# Fitting a minibinder to an archaeal PIN domain

The binder covers a largely helical patch on an archaeal PIN domain-containing protein, where aromatic and aliphatic side chains lie among glutamates and polar loop residues. It is a 63-residue minibinder that meets this surface with two helices and their neighbouring loops.

Target sequence: MNTYVIDAYAWVEYFNGSPLGELVQEIVEDSTNIIYTNIVTVAELASSYSRNRLSFEGECKILKTLSRFHYIDENFAFEAGILHAKLRKDRKHIGLADTFVLLTARKHKAKVVTGDEDFRGLKEVIMIK

Starting binder: MRYRVKGFKADREQLEKVLKTSKKPRVLRAWADAFGIELLDPNLSKEEIKEILEEYGKEQFEK

Predicted starting complex, target first:
Amino acid sequence: MNTYVIDAYAWVEYFNGSPLGELVQEIVEDSTNIIYTNIVTVAELASSYSRNRLSFEGECKILKTLSRFHYIDENFAFEAGILHAKLRKDRKHIGLADTFVLLTARKHKAKVVTGDEDFRGLKEVIMIK
Amino acid sequence: MRYRVKGFKADREQLEKVLKTSKKPRVLRAWADAFGIELLDPNLSKEEIKEILEEYGKEQFEK
Repeated sequence: MNTYVIDAYAWVEYFNGSPLGELVQEIVEDSTNIIYTNIVTVAELASSYSRNRLSFEGECKILKTLSRFHYIDENFAFEAGILHAKLRKDRKHIGLADTFVLLTARKHKAKVVTGDEDFRGLKEVIMIK
Repeated sequence: MRYRVKGFKADREQLEKVLKTSKKPRVLRAWADAFGIELLDPNLSKEEIKEILEEYGKEQFEK
């Protein structure tokens, strides 16, 4: 039993059925794993699909089925902001959304599954590429 | 009656991807729901659910 947080990059690869998405499929479709999705990832995916004139409604149902949403309350947002400031010292392109994902993983003693280079080198991260 | 269509929400590419990949029944049920298909038999096998999705796809995309 392992716990994972899946970011927007990894979810897109899964939904597209790409070669990179095969590792994501193995992780999210194994019912012995615990899967989290930060609520910010839902916003990222909805924005991306909308900008490409694609419906996200079906994929959102799959997110709800395969994962547990991690919500952002005031304390989480505050902590994430502080963490983001620290991370920016070495990772000039890291965003708040990336930081929400990383903090979610830390709160659940989980690993982030992503292909986003901003995460490379962090101990809590499994790079799919 | 093994299933009922509640509405059409699938696109052809997504349906093809789902049918092409190996998935557990739990995941296939989630995709069926996402496509607007209500599976009425709780004991359907992976193969039976894929059959239903294939039949659905023929009805939706051949017309």

Every structure here is computed, and every binding outcome is inferred from those models without any measurement.

At the start, the binder's W31, in helix 2, rests against the target's F15, E59 and I62, with V27, A30 and A34 making contact alongside it. Binder Q14, in helix 1, hydrogen-bonds to target E59, and binder K23 forms a salt bridge with target E29. This design is the first running best.

## Round 1: K23H

The predicted effect of K23H on binding, judged against the running best, is an improvement. In the loop between the helices, histidine trades lysine's salt bridge for a hydrogen bond to the same target residue, E29, and also leans on target Y14. A polar ring plausibly suits a spot where an acid adjoins an aromatic. Binder K17 and K24 gain hydrogen bonds too, and H23 is carried forward.

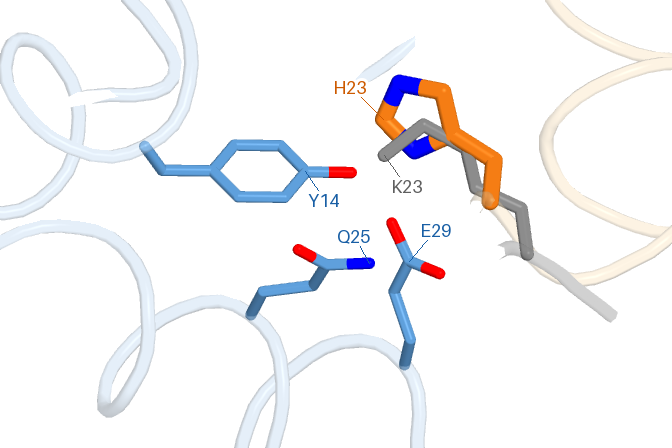
K23H beside target Y14, Q25 and E29, with the old side chain gray, the new one orange and target residues blue. Only one of the repeated predictions is pictured each time, with dashes for its possible hydrogen bonds; the text counts only contacts that most of the models share.

## Round 2: V27E, A30L, W31M

V27E, A30L and W31M leave the binder a far weaker one in the prediction. No reliable pose emerges, so there are no new contacts to read. Placing an acid beside target E29 and removing the broad tryptophan ring are both plausible costs, but these helix 2 changes cannot be separated.

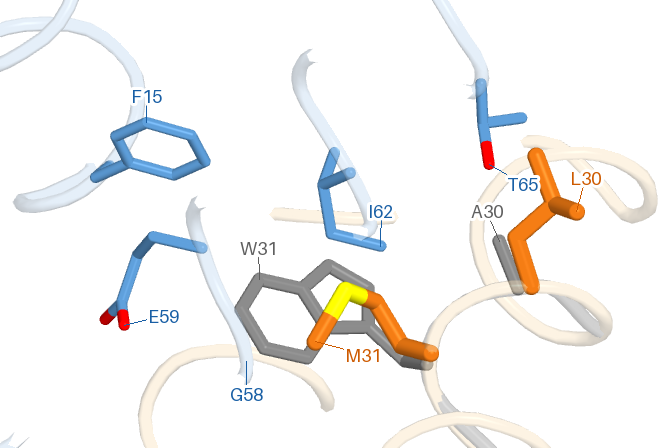
W31M and A30L, overlaid on the earlier pose, with target F15, G58, E59, I62 and T65.

## Round 3: W31Y

The computed affinity conferred by W31Y trails that of the running best by a wide margin. Tryptophan spans target F15, G58, E59 and I62, whereas tyrosine reaches only I62. Being aromatic is apparently not enough: the site seems to need the larger double ring.

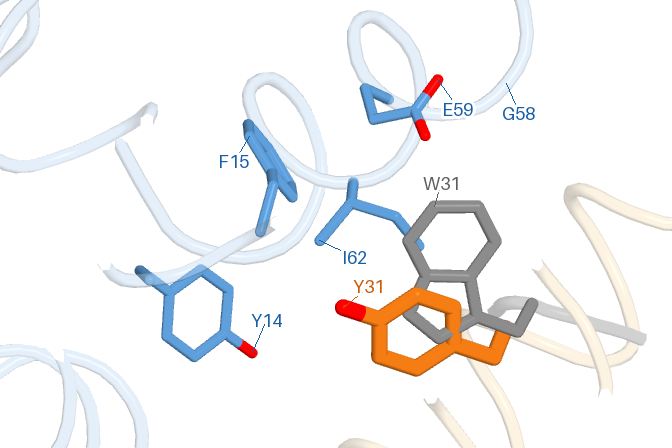
W31Y with target Y14, F15, G58, E59 and I62.

## Round 4: Q14S, A30L

Relative to the running best, the design with Q14S and A30L is predicted to bind better. Serine keeps the hydrogen bond to target E59 with a shorter side chain, and leucine offers target T65 more nonpolar surface than alanine. Binder D11, E13 and K20 also gain contacts, with target S55, L54 and N16 respectively. Either substitution could be responsible, and both are kept.

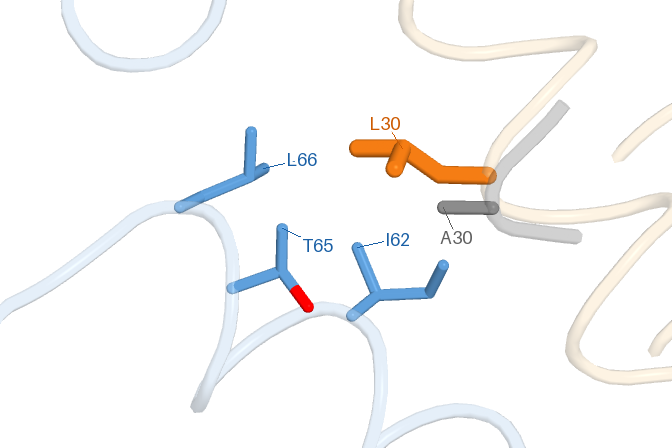
A30L with target I62, T65 and L66.

## Round 5: D11N, E13S, K20F

As a result of D11N, E13S and K20F, predicted affinity increases greatly. In the loop before helix 1, D11 merely rested on target S55; asparagine hydrogen-bonds to that residue's backbone and to target E59, and lies against L54. Swapping an acid for a hydrogen-bond donor makes chemical sense beside a glutamate.

In helix 1, position 13 leaves target L54 to hydrogen-bond with N16, while F20 loses lysine's bond to the N16 backbone and finds no lasting partner. Binder S14 adds a bond to the backbone of target F15, though binder H23 slips off target Y14. All three substitutions join the running best, with their individual shares unknown.

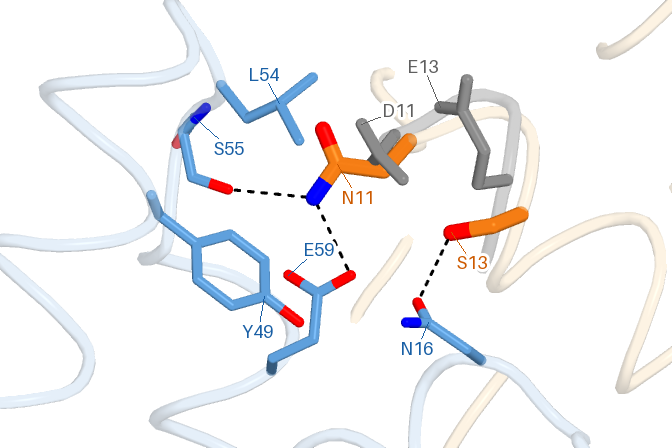
D11N and E13S, with the old binder overlaid on the new pose, near target N16, Y49, L54, S55 and E59.

## Round 6: S14G

The modelled effect of S14G on binding is a large reduction. Serine links target E59 and the F15 backbone, and with glycine the binder has no dependable pose. The missing hydroxyl is a likely cause, although glycine may also loosen helix 1.

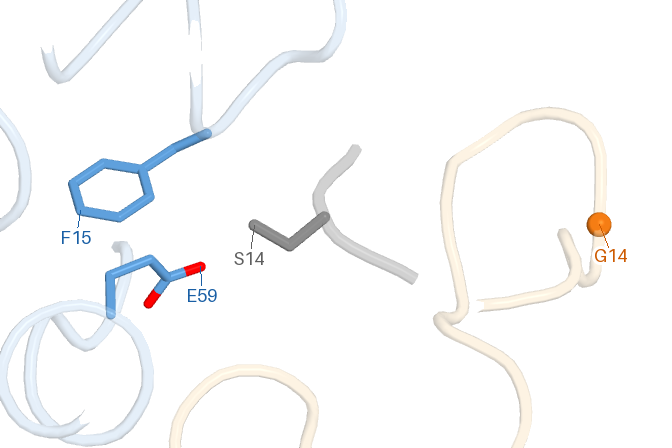
S14G, overlaid on the earlier pose, with target F15 and E59.

## Round 7: H23N, R26I, L30F

H23N, R26I and L30F are expected to leave a much weaker binder. The original residues hydrogen-bond to target E29, skim the edge of the site and cover target T65, respectively. The variant cannot be placed with confidence, so the contacts do not reveal which substitution matters.

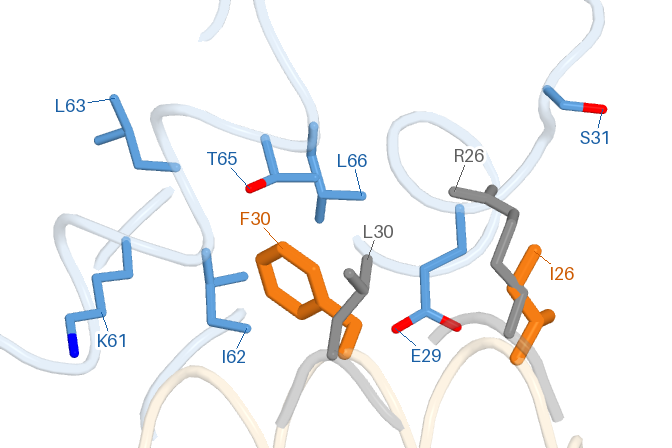
L30F and R26I, overlaid on the earlier pose, with target E29, S31, K61, I62, L63, T65 and L66.

## Round 8: V27D

The predicted affinity conferred by V27D falls far below that of the running best. Valine sits uncharged against target E29, and aspartate puts a negative charge in the same place. Repulsion is the natural inference, and a new salt bridge from binder K17 to E29 does not make up the loss.

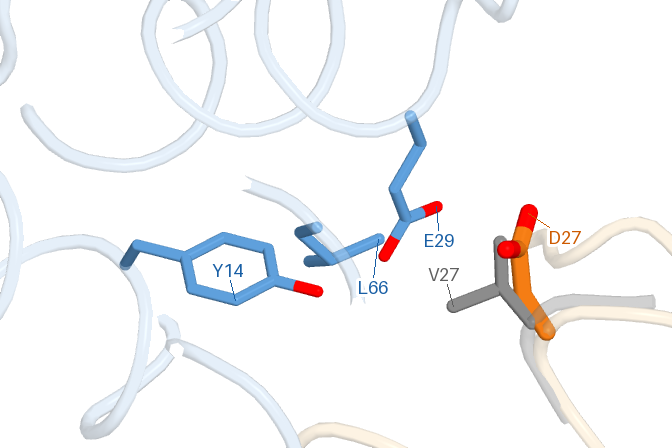
V27D with target Y14, E29 and L66.

## Round 9: S22Q, W31Y

Relative to the running best, the S22Q and W31Y variant is modelled as binding far worse. Loop position 22 still bonds to target Q25 through its backbone. Tyrosine retains tryptophan's hydrogen bond to target Y14 and its contact with I62, but no longer lies against Y14, F15 or E59. Given round 3, the smaller ring is the likelier cause.

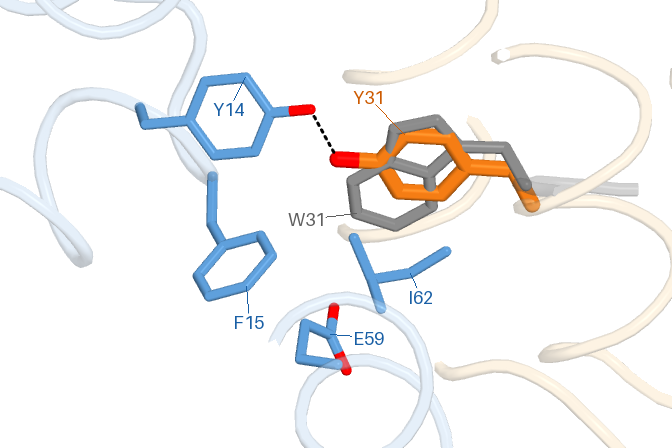
W31Y with target Y14, F15, E59 and I62.

## Round 10: S14A, H23K

With S14A and H23K, computed affinity decreases sharply. Alanine cannot make serine's side-chain hydrogen bonds and only grazes target E59. Lysine drifts toward target Q25 without recovering its original salt bridge to E29. Binder N11 and S13 lose their hydrogen bonds as well, suggesting that these polar contacts depend on one another.

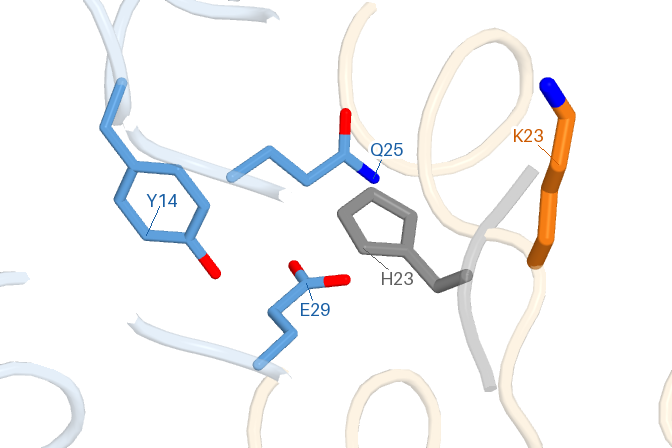
H23K with target Y14, Q25 and E29.

## Round 11: K9A, N11P, S14Y

The predicted effect of K9A, N11P and S14Y is a large reduction in binding, and no trustworthy pose is found. Binder K9 only brushes target S55, but N11 and S14 both bond to target E59. Proline has no donor to offer and tyrosine may be too bulky, though neither is tested alone.

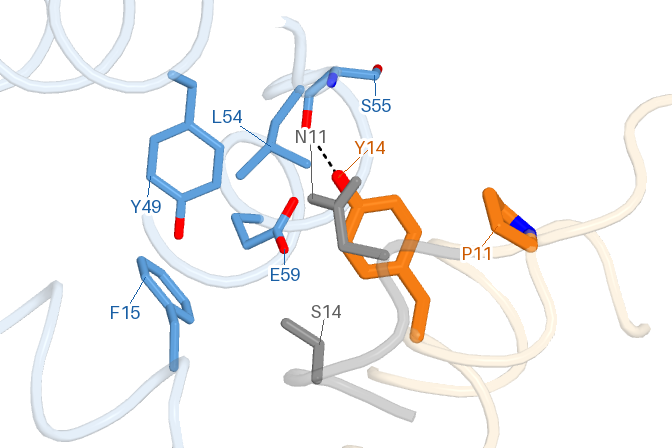
S14Y and N11P with target F15, Y49, L54, S55 and E59.

## Round 12: S22D, A34G

S22D and A34G leave the binder far weaker in the model. Position 22 loses its backbone bond to target Q25. In helix 2, glycine lacks the methyl group that nestles against target G58 and I62, and it may also destabilize the helix. Either loss could matter.

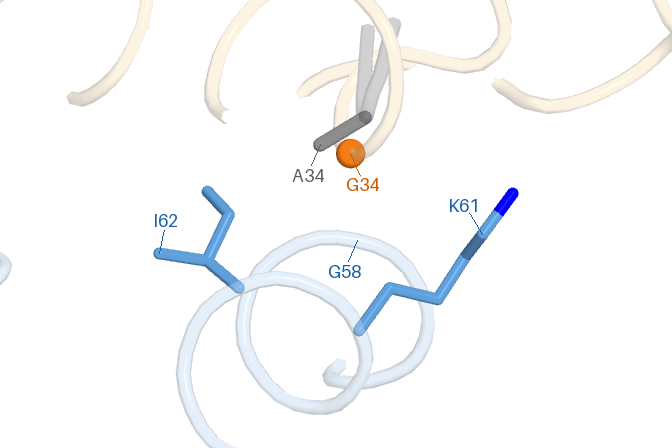
A34G with target G58, K61 and I62.

## Round 13: S22A, R26E, L30V

The expected affinity conferred by S22A, R26E and L30V trails the running best's by a long way. Alanine preserves the backbone bond to target Q25, and valine touches both I62 and T65. Glutamate loses arginine's glancing contacts, and its charge may be unwelcome near target E29. Binder S13 also leaves target N16, but no single cause stands out.

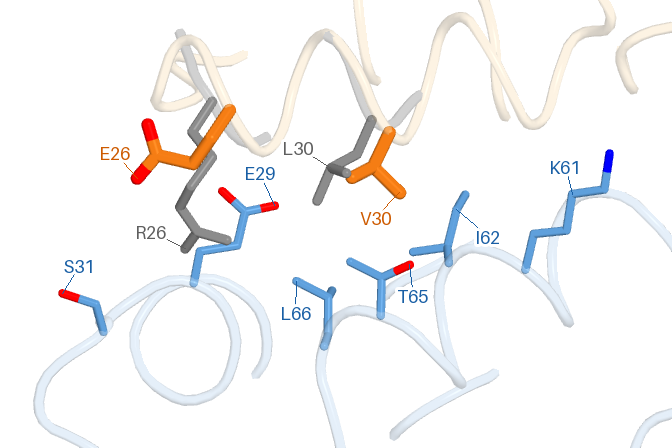
L30V and R26E with target E29, S31, K61, I62, T65 and L66.

## Round 14: H23Y, L30Q, A34H

Against the running best, the design with H23Y, L30Q and A34H is predicted to bind far worse. Tyrosine exchanges the bond to target E29 for contact with Y14, glutamine meets I62 and T65, and histidine reaches E57 and hydrogen-bonds to K61. However, the binder shifts, and its N11 loses hold of target L54, S55 and E59. Local gains may therefore come at the cost of the overall fit.

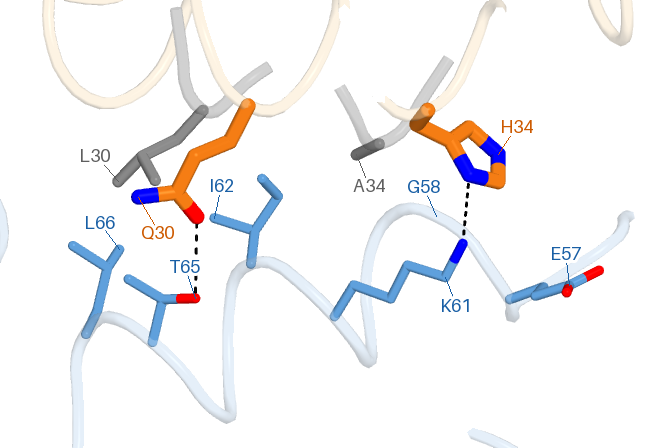
A34H and L30Q with target E57, G58, K61, I62, T65 and L66.

## Round 15: V27I, L30I

As a result of V27I and L30I, modelled affinity decreases. The isoleucines keep the contacts with target E29 and T65, and I30 adds I62. Yet binder S14 loses its bond to the F15 backbone, and binder W31 parts from target E59. Even conservative changes in shape seem able to unsettle the neighbours.

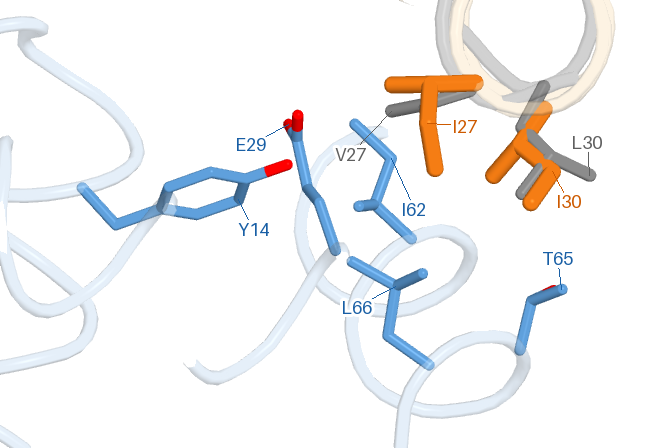
L30I and V27I with target Y14, E29, I62, T65 and L66.

## Round 16: T21A, H23F, L30V

The computed effect of T21A, H23F and L30V on binding is a large reduction. Loop position 21 loses a faint contact with target Q25, and valine again meets I62 and T65. Phenylalanine lies against target E29 but cannot hydrogen-bond as histidine does, a plausible though unisolated cost.

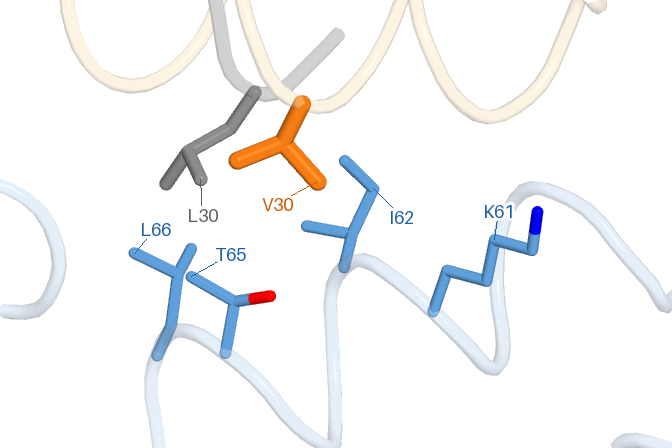
L30V with target K61, I62, T65 and L66.

## The resulting design

The best design overall comes from round 5 and carries D11N, E13S, Q14S, K20F, K23H and A30L. It is predicted to bind far better than the start, with a confidently modelled interface.

Final binder: MRYRVKGFKANRSSLEKVLFTSHKPRVLRLWADAFGIELLDPNLSKEEIKEILEEYGKEQFEK

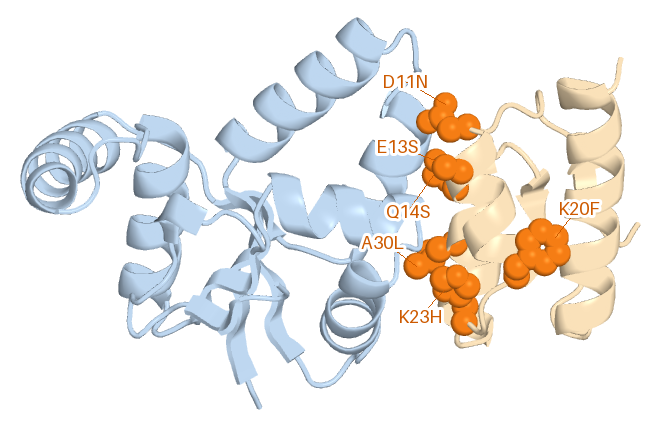
The final complex, with the target pale blue, the binder pale orange and side chains that differ from the start as orange spheres.

## What this target wants

The predictions favor tryptophan at binder position 31, covering target Y14, F15, E59 and I62. Beside it they favor leucine at 30 against target T65 and a small alanine at 34 against G58 and I62, although those positions are only varied in combination.

They also favor compact, neutral hydrogen-bonding residues at binder positions 11, 13 and 14. Asparagine at 11 and serine at 14 engage target E59 and nearby backbone, while serine at 13 bonds to target N16. Binder K17 lies along the target stretch from Y14 to G17, though it is never varied.

Around target E29, the models prefer histidine at binder position 23 and an uncharged valine at 27, with the backbone of 22 bonded to target Q25. They argue against an acid at 27, a smaller ring at 31 and the removal of hydrogen bonding at 14.